Target, the bacterial ribonuclease VapC: MIGLDTNVLVRFLVEDDPDQGRAARALFDRLTEADPGFLSREVMIETVWVLERAYRFDRAQISGALSGLLDAAELVIEAGEDIALALERYRKGGPGMADHMIRIAADRAGCDTVYTFDRKAAAQGDMTLLT

Starting design, an 80-residue minibinder: DFEGMSKTEAMQRLLKKMEKKNPGLIEELEELAKQDKRAFFRFLSAIFFIYRDSRSRNFLRQIREFREVAEDLYNSLKRQ

Co-folded model of the target and the binder:
């Protein structure tokens, strides 16, 4: 099993650099269910941010890409059920992917609330605005 | 819709469907192919993520096959 960094994953998904895209494709072609690639929760969150900010993809496009990764038999995704839940919330709106993941992690830990300075996270992400 | 037809046929069907909803799409792709290879593939990737068959568990294979067709399309449009 090999770990995949954000930049390798993004080149595979978008392939707007011919040389790195070819290398990423060759790497992904070697993956199997028996010898998979690993994607950490950090890589999944960062990938959303990169696609939003650097590539100007909208939430539907990003959700389509990440749903594909979640369903791939050749990939093992850390906290995949939590990522899938965060992605469903992200598709519907509200704050960014990282905020949805923060709220889910707080639920798993039994937190009473999550404090934030982010008005959108407070209003739409089930967090408490700190003023 | 990639299953049950060739990769090229699936891509052409997708582009025709999109062109009906967005007249001038093919012209934009032709311009991108001639002027900005990175933007061309970025734009096609965005289309693929929306319109791919999400019922398939073969996502990595879908991307590979899509890219092969996308490269063929790029080379064809660039030469025009």
């Amino acid at each position: 099993m090999i770990g995949l960094d954000t930049n390798v994953l993004v080149r595979f998904l978008v392939e707007d650099d011919p040389d790195q895209g070819r290398a990423a494709r060759a790497l992904f072609d070697r993956l199997t269910e028996a010898d998979p690639g690993f994607l950490s929760r950090e890589v999944m969150i960062e990938t959303v941010w990169v696609l939003e900010r650097a590539y100007r993809f909208d939430r539907a496009q990003i959700s389509g890409a990440l749903s594909g990764l979640l369903d791939a038999a050749e990939l093992v995704i850390e906290a995949g059920e939590d990522i899938a839940l965060a992605l469903e919330r992200y598709r519907k709106g509200g704050p960014g992917m990282a905020d949805h993941m923060i709220r889910i992690a707080a639920d798993r830990a039994g937190c009473d609330t999550v404090y934030t300075f982010d008005r959108k996270a407070a209003a739409q992400g089930d967090m408490t605005l700190l003023t | 819709d990639f299953e049950g037809m060739s990769k090229t046929e699936a891509m052409q069907r997708l582009l025709k469907k999109m062109e009906k909803k967005n007249p001038g799409l093919i012209e934009e792709l032709e311009e991108l192919a001639k002027q900005d290879k990175r933007a061309f593939f970025r734009f096609l990737s965005a289309i693929f993520f929306i319109y791919r068959d999400s019922r398939s568990r073969n996502f990595l294979r879908q991307i590979r096959e899509f890219r092969e067709v996308a490269e063929d399309l790029y080379n064809s449009l660039k030469r025009q």

The site on the target combined a largely hydrophobic surface (Phe12, Leu13, Phe28, Phe57, Ala65, Leu69) with an acidic loop carrying Glu15, Asp16 and Asp17. The binder engaged it through its third and fourth helices and the loop between them. All structures and changes in binding were computational predictions, and none was confirmed by measurement.

Each mutant was built on the running best, initially the starting design, and compared with it. Below, mutated residues belong to the binder, and the residues they contacted belong to the target.

## Mutant 1: position 63

The mutation p.Ile63Leu altered a helix 4 residue that rested on Phe12. Predicted affinity was essentially unchanged, and the starting design was retained. Leucine reached Leu13 as well as Phe12, and the binder's Phe41 met Asp16, but its Phe59 lost Ala65. These shifts may have offset each other.

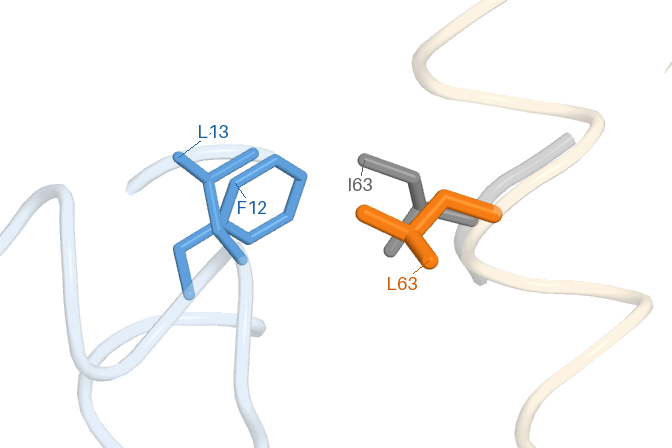
The p.Ile63Leu site beside Phe12 and Leu13, with the old side chain gray, the new one orange and target residues blue. In every panel, a dashed line is a polar contact in that particular model; only those that persist from model to model count as bonds in the text.

## Mutant 2: position 52

In the loop between the two helices, p.Arg52Tyr replaced an arginine hydrogen-bonded to the backbone of Gly64. By the model, this mutant was less likely to bind, and it was discarded. It could not be placed reliably on the target. A rigid aromatic ring may have been unable to reproduce the bond made by flexible arginine.

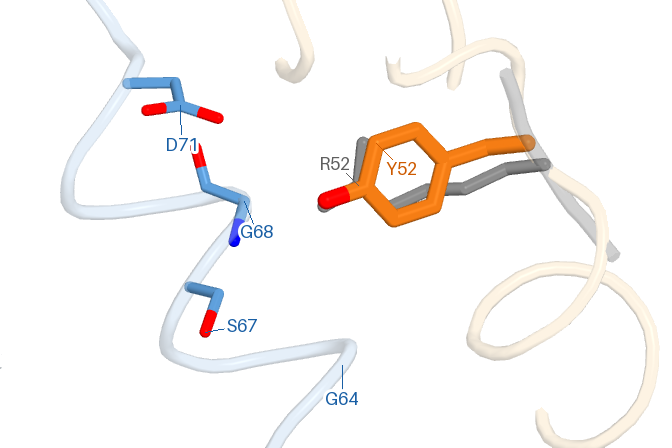
The p.Arg52Tyr site with Gly64, Ser67, Gly68 and Asp71.

## Mutant 3: positions 41, 60 and 67

This mutant combined p.Phe41Leu, p.Leu60Ile and p.Arg67Tyr. Phe41, in helix 3, had grazed Val14 and Glu15. In helix 4, Leu60 had lain against Phe12, Phe28 and Glu74, while Arg67 had bonded to the backbone of Val14 and Glu15 and formed a salt bridge with Glu15.

Predicted affinity held about level, so none was kept. Leu41 contacted Glu15, and Ile60 preserved leucine's contacts. Tyr67 hydrogen-bonded to the backbone from Leu13 to Glu15 and reached Arg25, possibly compensating for the lost salt bridge.

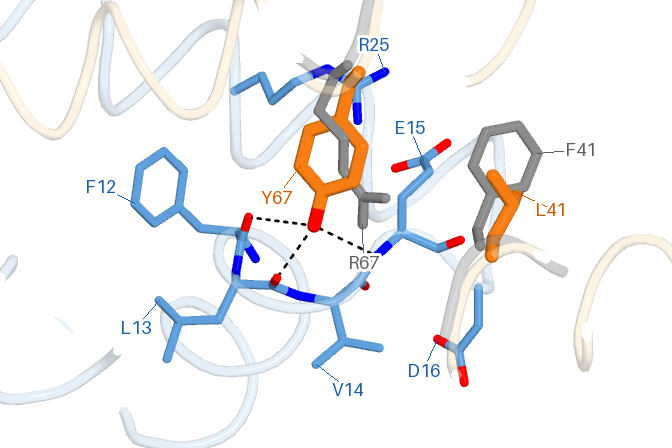
The p.Arg67Tyr and p.Phe41Leu sites with Phe12 through Asp16 and Arg25.

## Mutant 4: positions 28 and 67

Here p.Glu28Lys reversed a helix 2 charge that had no stable target contact, and p.Arg67Asn shortened the side chain paired with Glu15. Predicted affinity fell, and both were dropped. No dependable bound structure emerged, and the two effects could not be separated.

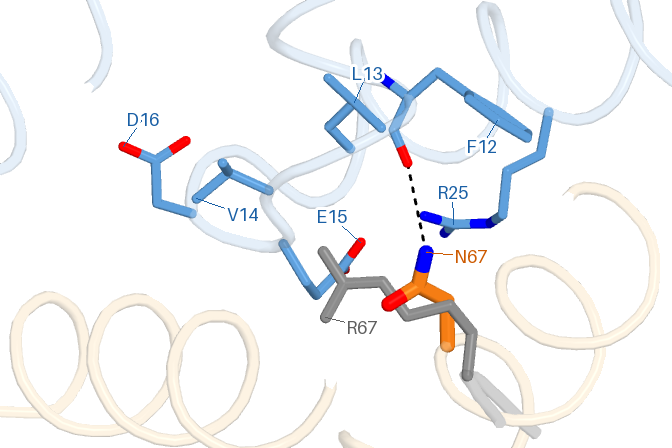
The p.Arg67Asn site with Phe12 through Asp16 and Arg25.

## Mutant 5: positions 38 and 67

The mutation p.Arg38Lys, at a helix 3 residue lying against Asp16, accompanied p.Arg67Asn at the partner of Glu15. The model rated the pair less likely to bind, and it was set aside. Its placement was uncertain. Altering two arginines along the acidic loop may have loosened that edge, although neither change was isolated.

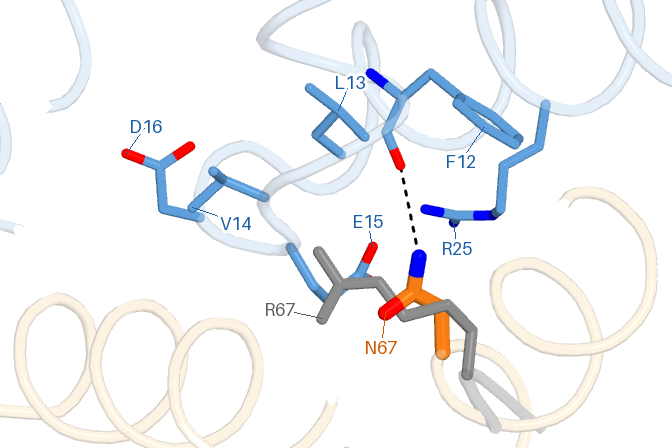
The p.Arg67Asn site near Val14, Glu15 and Asp16.

## Mutant 6: positions 42, 52 and 67

Three arginines were replaced through p.Arg42Met, p.Arg52Ser and p.Arg67Trp. Arg42, in helix 3, had contacted Val14 and Tyr55 and formed a salt bridge with Asp16; Arg52 had bonded to Gly64, and Arg67 to Val14 and Glu15. Predicted affinity declined, and the starting design stayed. The complex was poorly defined, plausibly because several polar anchors were removed at once.

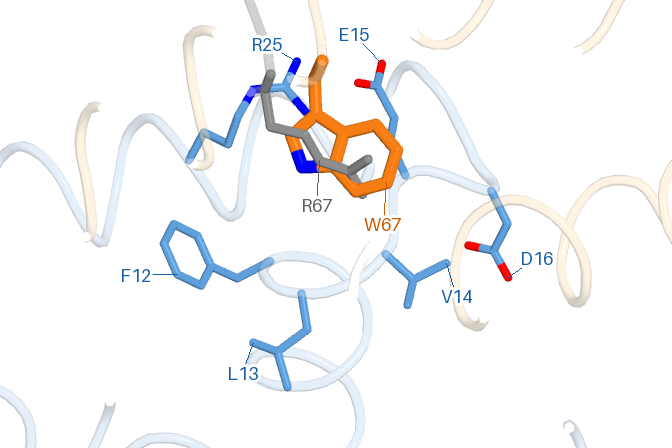
The p.Arg67Trp site with Phe12 through Asp16 and Arg25.

## Mutant 7: position 57

The loop mutation p.Arg57Ile replaced a residue that only brushed Asp71 and Ala72. The resulting design was less likely to bind, by the model, and was not pursued. It had no well-supported binding position. Such faint starting contacts did not explain the loss, though β-branched isoleucine may have disturbed the loop.

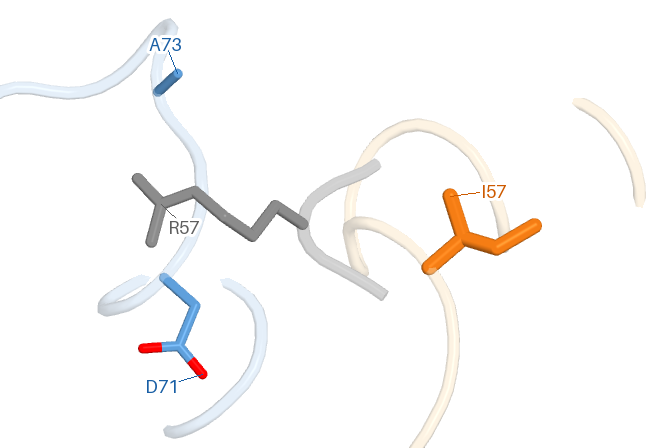
The p.Arg57Ile mutant overlaid on the starting design's pose, with Asp71 and Ala73.

## Mutant 8: position 42

With p.Arg42Gln, a neutral amide replaced the arginine that touched Val14 and Tyr55 and paired with Asp16. Predicted affinity barely moved, and the running best stood. Glutamine hydrogen-bonded to Asp16 and stayed against Tyr55, suggesting that a hydrogen bond could substitute for the salt bridge.

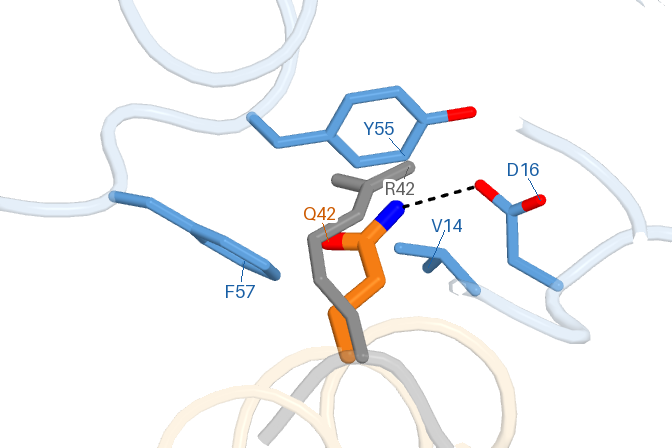
The p.Arg42Gln site with Val14, Asp16, Tyr55 and Phe57.

## Mutant 9: position 37

The charge reversal p.Lys37Glu affected a helix 3 residue in marginal contact with Pro18. The mutant was about as likely to bind as before, by the model, and was not adopted. Glu37 made no persistent contact, while the binder's Phe49 picked up Gly64. Position 37 was probably too peripheral for its charge to matter much.

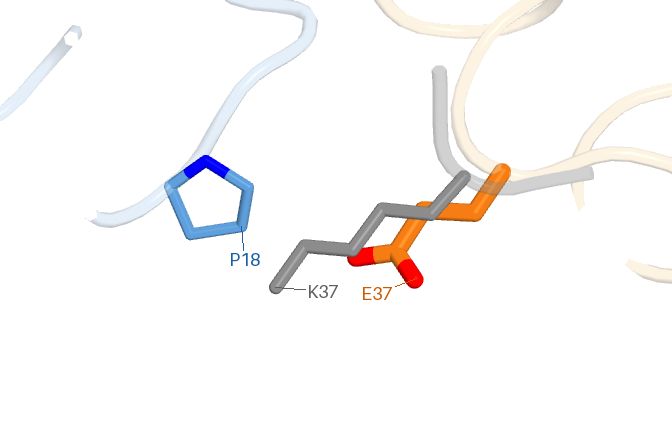
The p.Lys37Glu site beside Pro18.

## Mutant 10: positions 60 and 63

Together, p.Leu60Glu and p.Ile63Thr changed two helix 4 residues covering Phe12, with Leu60 also touching Phe28 and Glu74. A fall in predicted affinity ruled the pair out. The model found no convincing complex. Polar groups would be costly to bury against these aromatic rings, and Glu60 might also have repelled Glu74.

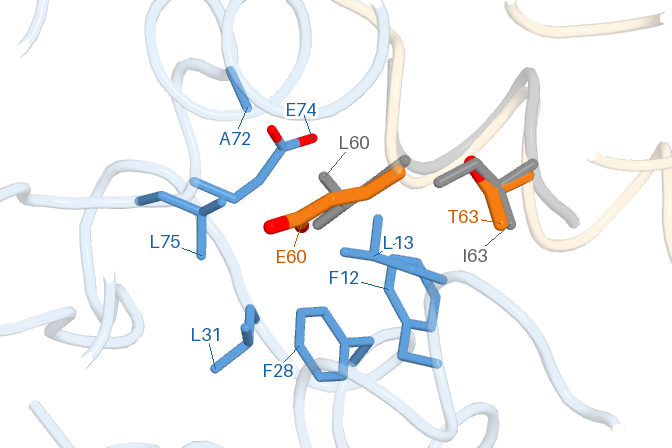
The p.Leu60Glu and p.Ile63Thr mutant overlaid on the starting design's pose, with Phe12, Phe28 and Glu74.

## Mutant 11: positions 41 and 59

The mutation p.Phe41Trp enlarged a ring that skimmed Val14 and Glu15, while p.Phe59Glu replaced a helix 4 ring seated against Leu13, Ala65, Gly68 and Leu69. By the model, binding became less likely, and neither was retained. The binder's position was unresolved. Placing a carboxylate on that nonpolar surface was the more plausible cause, but tryptophan could have contributed.

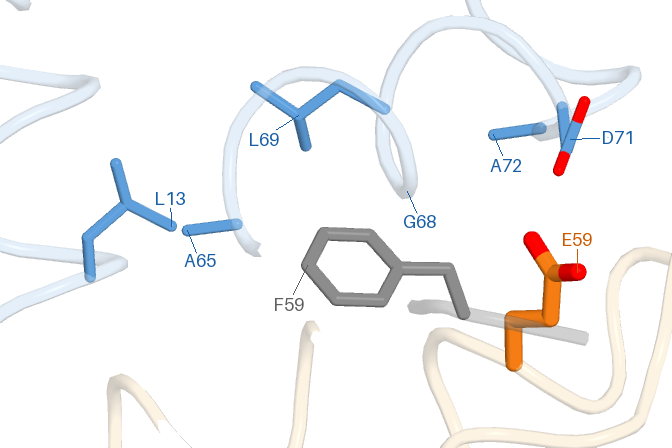
The p.Phe59Glu site with Leu13, Ala65, Gly68 and Leu69.

## Mutant 12: positions 46 and 52

This mutant carried p.Ala46Val, at a helix 3 residue close against Phe57 and Gln61, and p.Arg52Lys, at the residue bonded to Gly64. Predicted affinity dropped, so both were discarded. No reliable pose was obtained. Valine may have crowded a tight space, or lysine may have matched arginine's charge without its hydrogen-bonding geometry.

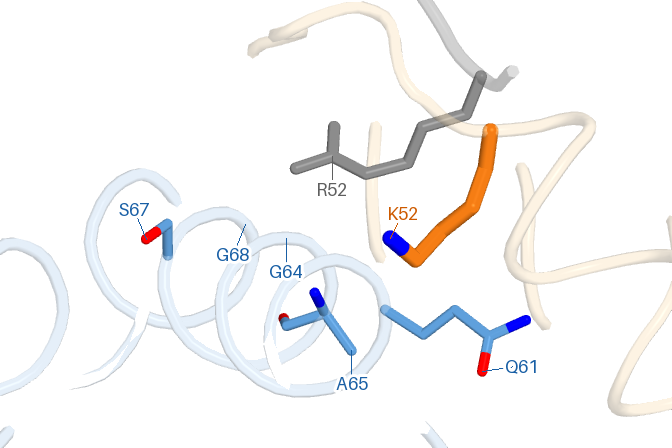
The p.Arg52Lys site with Gln61, Gly64, Ala65, Ser67 and Gly68.

## Mutant 13: position 67

On its own, p.Arg67Met replaced the arginine that bonded to the Val14 and Glu15 backbone and paired with the Glu15 carboxylate. The model judged it less likely to bind, and the starting design remained. The binding mode was uncertain. Methionine's side chain cannot donate hydrogen bonds, which this part of the target appeared to need.

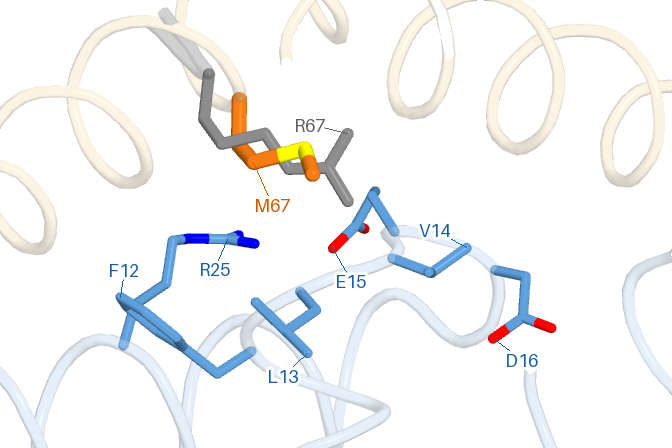
The p.Arg67Met site with Phe12 through Asp16 and Arg25.

## Mutant 14: positions 38 and 49

In helix 3, p.Arg38Gln removed a charge beside Asp16, and p.Phe49Ala removed a ring contacting Leu13, Phe57, Gln61 and Ala65. Predicted affinity was lower, and the mutant was abandoned. It did not settle into a clear pose. Alanine probably left a gap in the hydrophobic center, although the lost charge may also have mattered.

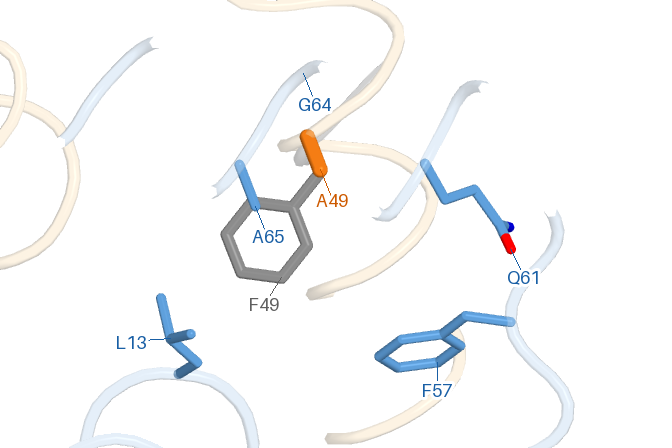
The p.Phe49Ala site with Leu13, Phe57, Gln61, Gly64 and Ala65.

## Mutant 15: positions 42, 50 and 55

Three mutations were combined: p.Arg42Gln at the partner of Asp16, p.Ile50Leu at a helix 3 residue touching Ala60 and Gln61, and p.Arg55Gly at a loop residue without stable target contact. Predicted affinity rose, and this mutant became the running best.

Gln42 hydrogen-bonded to Asp16 and lay against Val14 and Tyr55. Leu50 kept only Ala60, and Gly55 grazed Asp71. In the binder's loop, Arg52 gained a hydrogen bond to Ser67, and Arg57 gained a salt bridge with Glu33 and contact with Ala73. Glycine may have let the loop settle differently. Because p.Arg42Gln alone had been neutral, the gain probably involved one or both of the other mutations.

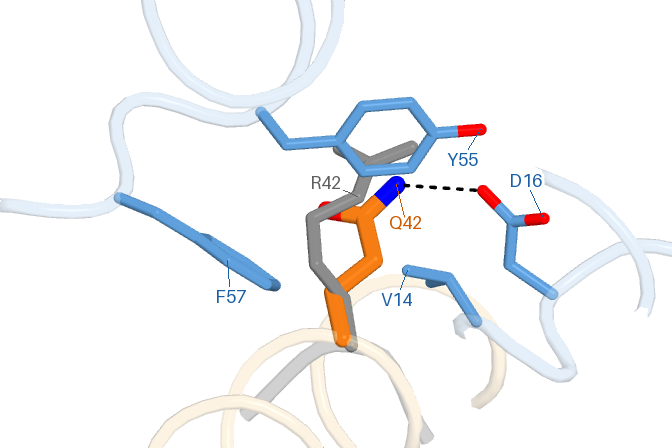
The p.Arg42Gln site among Val14, Asp16, Tyr55 and Phe57.

## Mutant 16: positions 41 and 50

On this background, p.Phe41Arg replaced a ring in light contact with Glu15, and p.Leu50Met replaced the residue resting on Ala60. The pair lowered predicted affinity and was not kept. Arg41 formed a salt bridge and a backbone hydrogen bond with Glu15, while Met50 traded Ala60 for Gln61. These apparently favorable polar contacts left the decline unexplained.

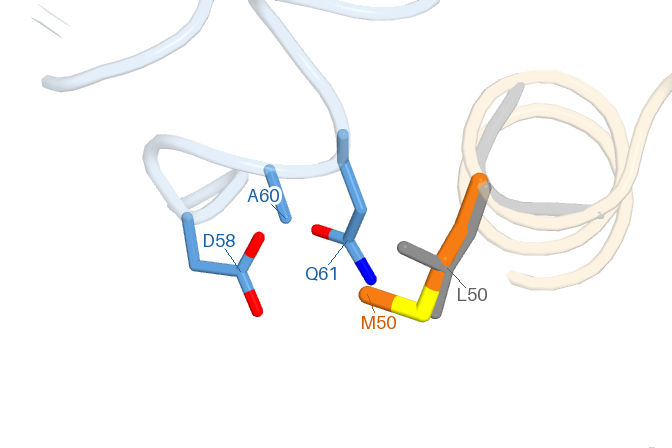
The p.Leu50Met site with Asp58, Ala60 and Gln61.

## Mutant 17: positions 41, 57 and 67

This mutant combined p.Phe41Tyr, p.Arg57Trp and p.Arg67Asn. Phe41 had brushed Glu15, Arg57 had paired with Glu33 and touched Ala73, and Arg67 had paired with Glu15 while lying near the like-charged Arg25. Predicted affinity fell sharply, leaving mutant 15 as the running best. No trustworthy complex was found. Losing the Glu33 salt bridge could have contributed, consistent with the earlier sensitivity of position 57, but no single mutation could be blamed.

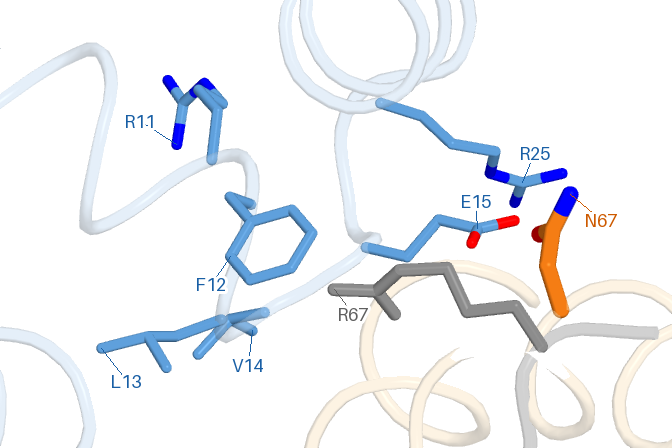
The mutant carrying p.Arg67Asn overlaid on the running best's pose, with Arg11 through Glu15 and Arg25.

## Mutant 18: positions 45 and 63

The mutations p.Ser45Ala and p.Ile63Val trimmed two side chains. Ser45, in helix 3, had originally hydrogen-bonded to the Val14 backbone but now only skimmed Leu13 and Val14; Ile63 still rested on Phe12. By the model, this mutant was more likely to bind, and it became the running best.

Ala45 lightly touched Leu13, Val14 and Phe57, and Val63 kept Phe12. The contacts changed too little to explain the gain, though helix-favoring alanine may have suited these nonpolar surroundings better than a hydroxyl with no target partner.

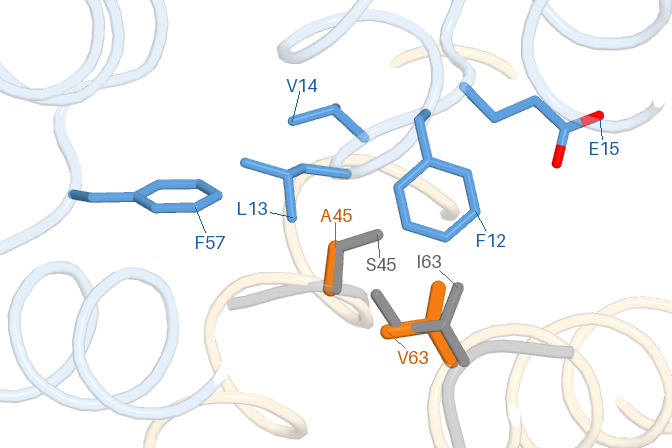
The p.Ser45Ala and p.Ile63Val sites with Phe12 through Glu15 and Phe57.

## Mutant 19: position 67

Here p.Arg67Asn was introduced alone. In the running best, Arg67 had bonded to the Phe12 backbone and paired with Glu15, but had also pressed against the positively charged Arg25. Predicted affinity increased, and the mutation was kept.

Asn67 hydrogen-bonded to both the Phe12 backbone and Glu15. The binder's Phe41 gained contact with Glu15 and Asp16, and its Ala45 with Val14. The neutral amide probably preserved polar bonding while relieving repulsion from Arg25. Its appearance in three earlier, poorer mutants suggested that the accompanying mutations or the different backgrounds had masked or prevented this benefit.

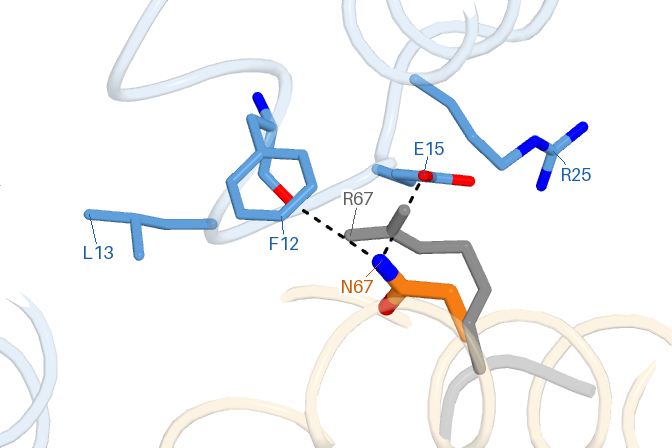
The p.Arg67Asn site with Phe12, Leu13, Glu15 and Arg25.

## Final design and target preferences

Mutant 19 was the best design overall, with a confidently modelled interface and far higher predicted affinity than the starting design. It carried p.Arg42Gln, p.Ser45Ala, p.Ile50Leu, p.Arg55Gly, p.Ile63Val and p.Arg67Asn.

Final sequence: DFEGMSKTEAMQRLLKKMEKKNPGLIEELEELAKQDKRAFFQFLAAIFFLYRDSGSRNFLRQVREFNEVAEDLYNSLKRQ

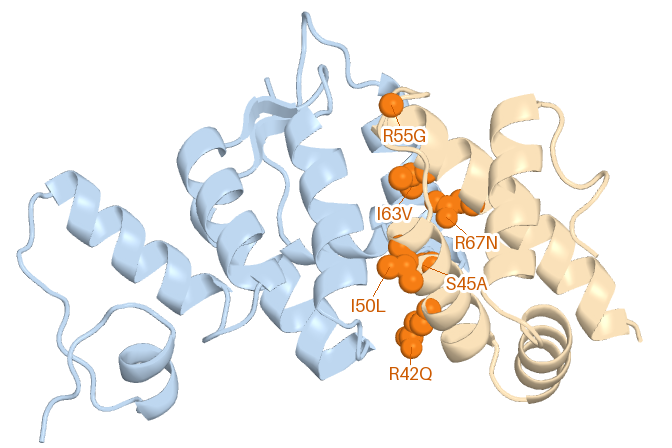
The final complex, with the target pale blue, the binder pale orange and side chains that differ from the start as orange spheres.

The predictions favored a hydrophobic center, with the binder's Phe49 and Phe59 over the target's Leu13 and Ala65, and aliphatic residues at binder positions 60 and 63 over Phe12. Alanines at 45 and 46 and leucine at 50 completed this face. Mutants that made the center polar or removed one of its rings fared worse, although each carried two mutations.

Around the edge, the predictions favored hydrogen-bond donors. The binder's Gln42 and Asn67 met the target's Asp16 and Glu15 without needing a charge, while its Arg38 and Arg64 formed salt bridges with the acidic loop and Asp29, respectively. Arginine was preferred at binder loop positions 52 and 57, where every replacement occurred in a poorer mutant. At position 67, the predictions argued against methionine, which offered no donor, and, in the final background, against a positive charge beside the target's Arg25.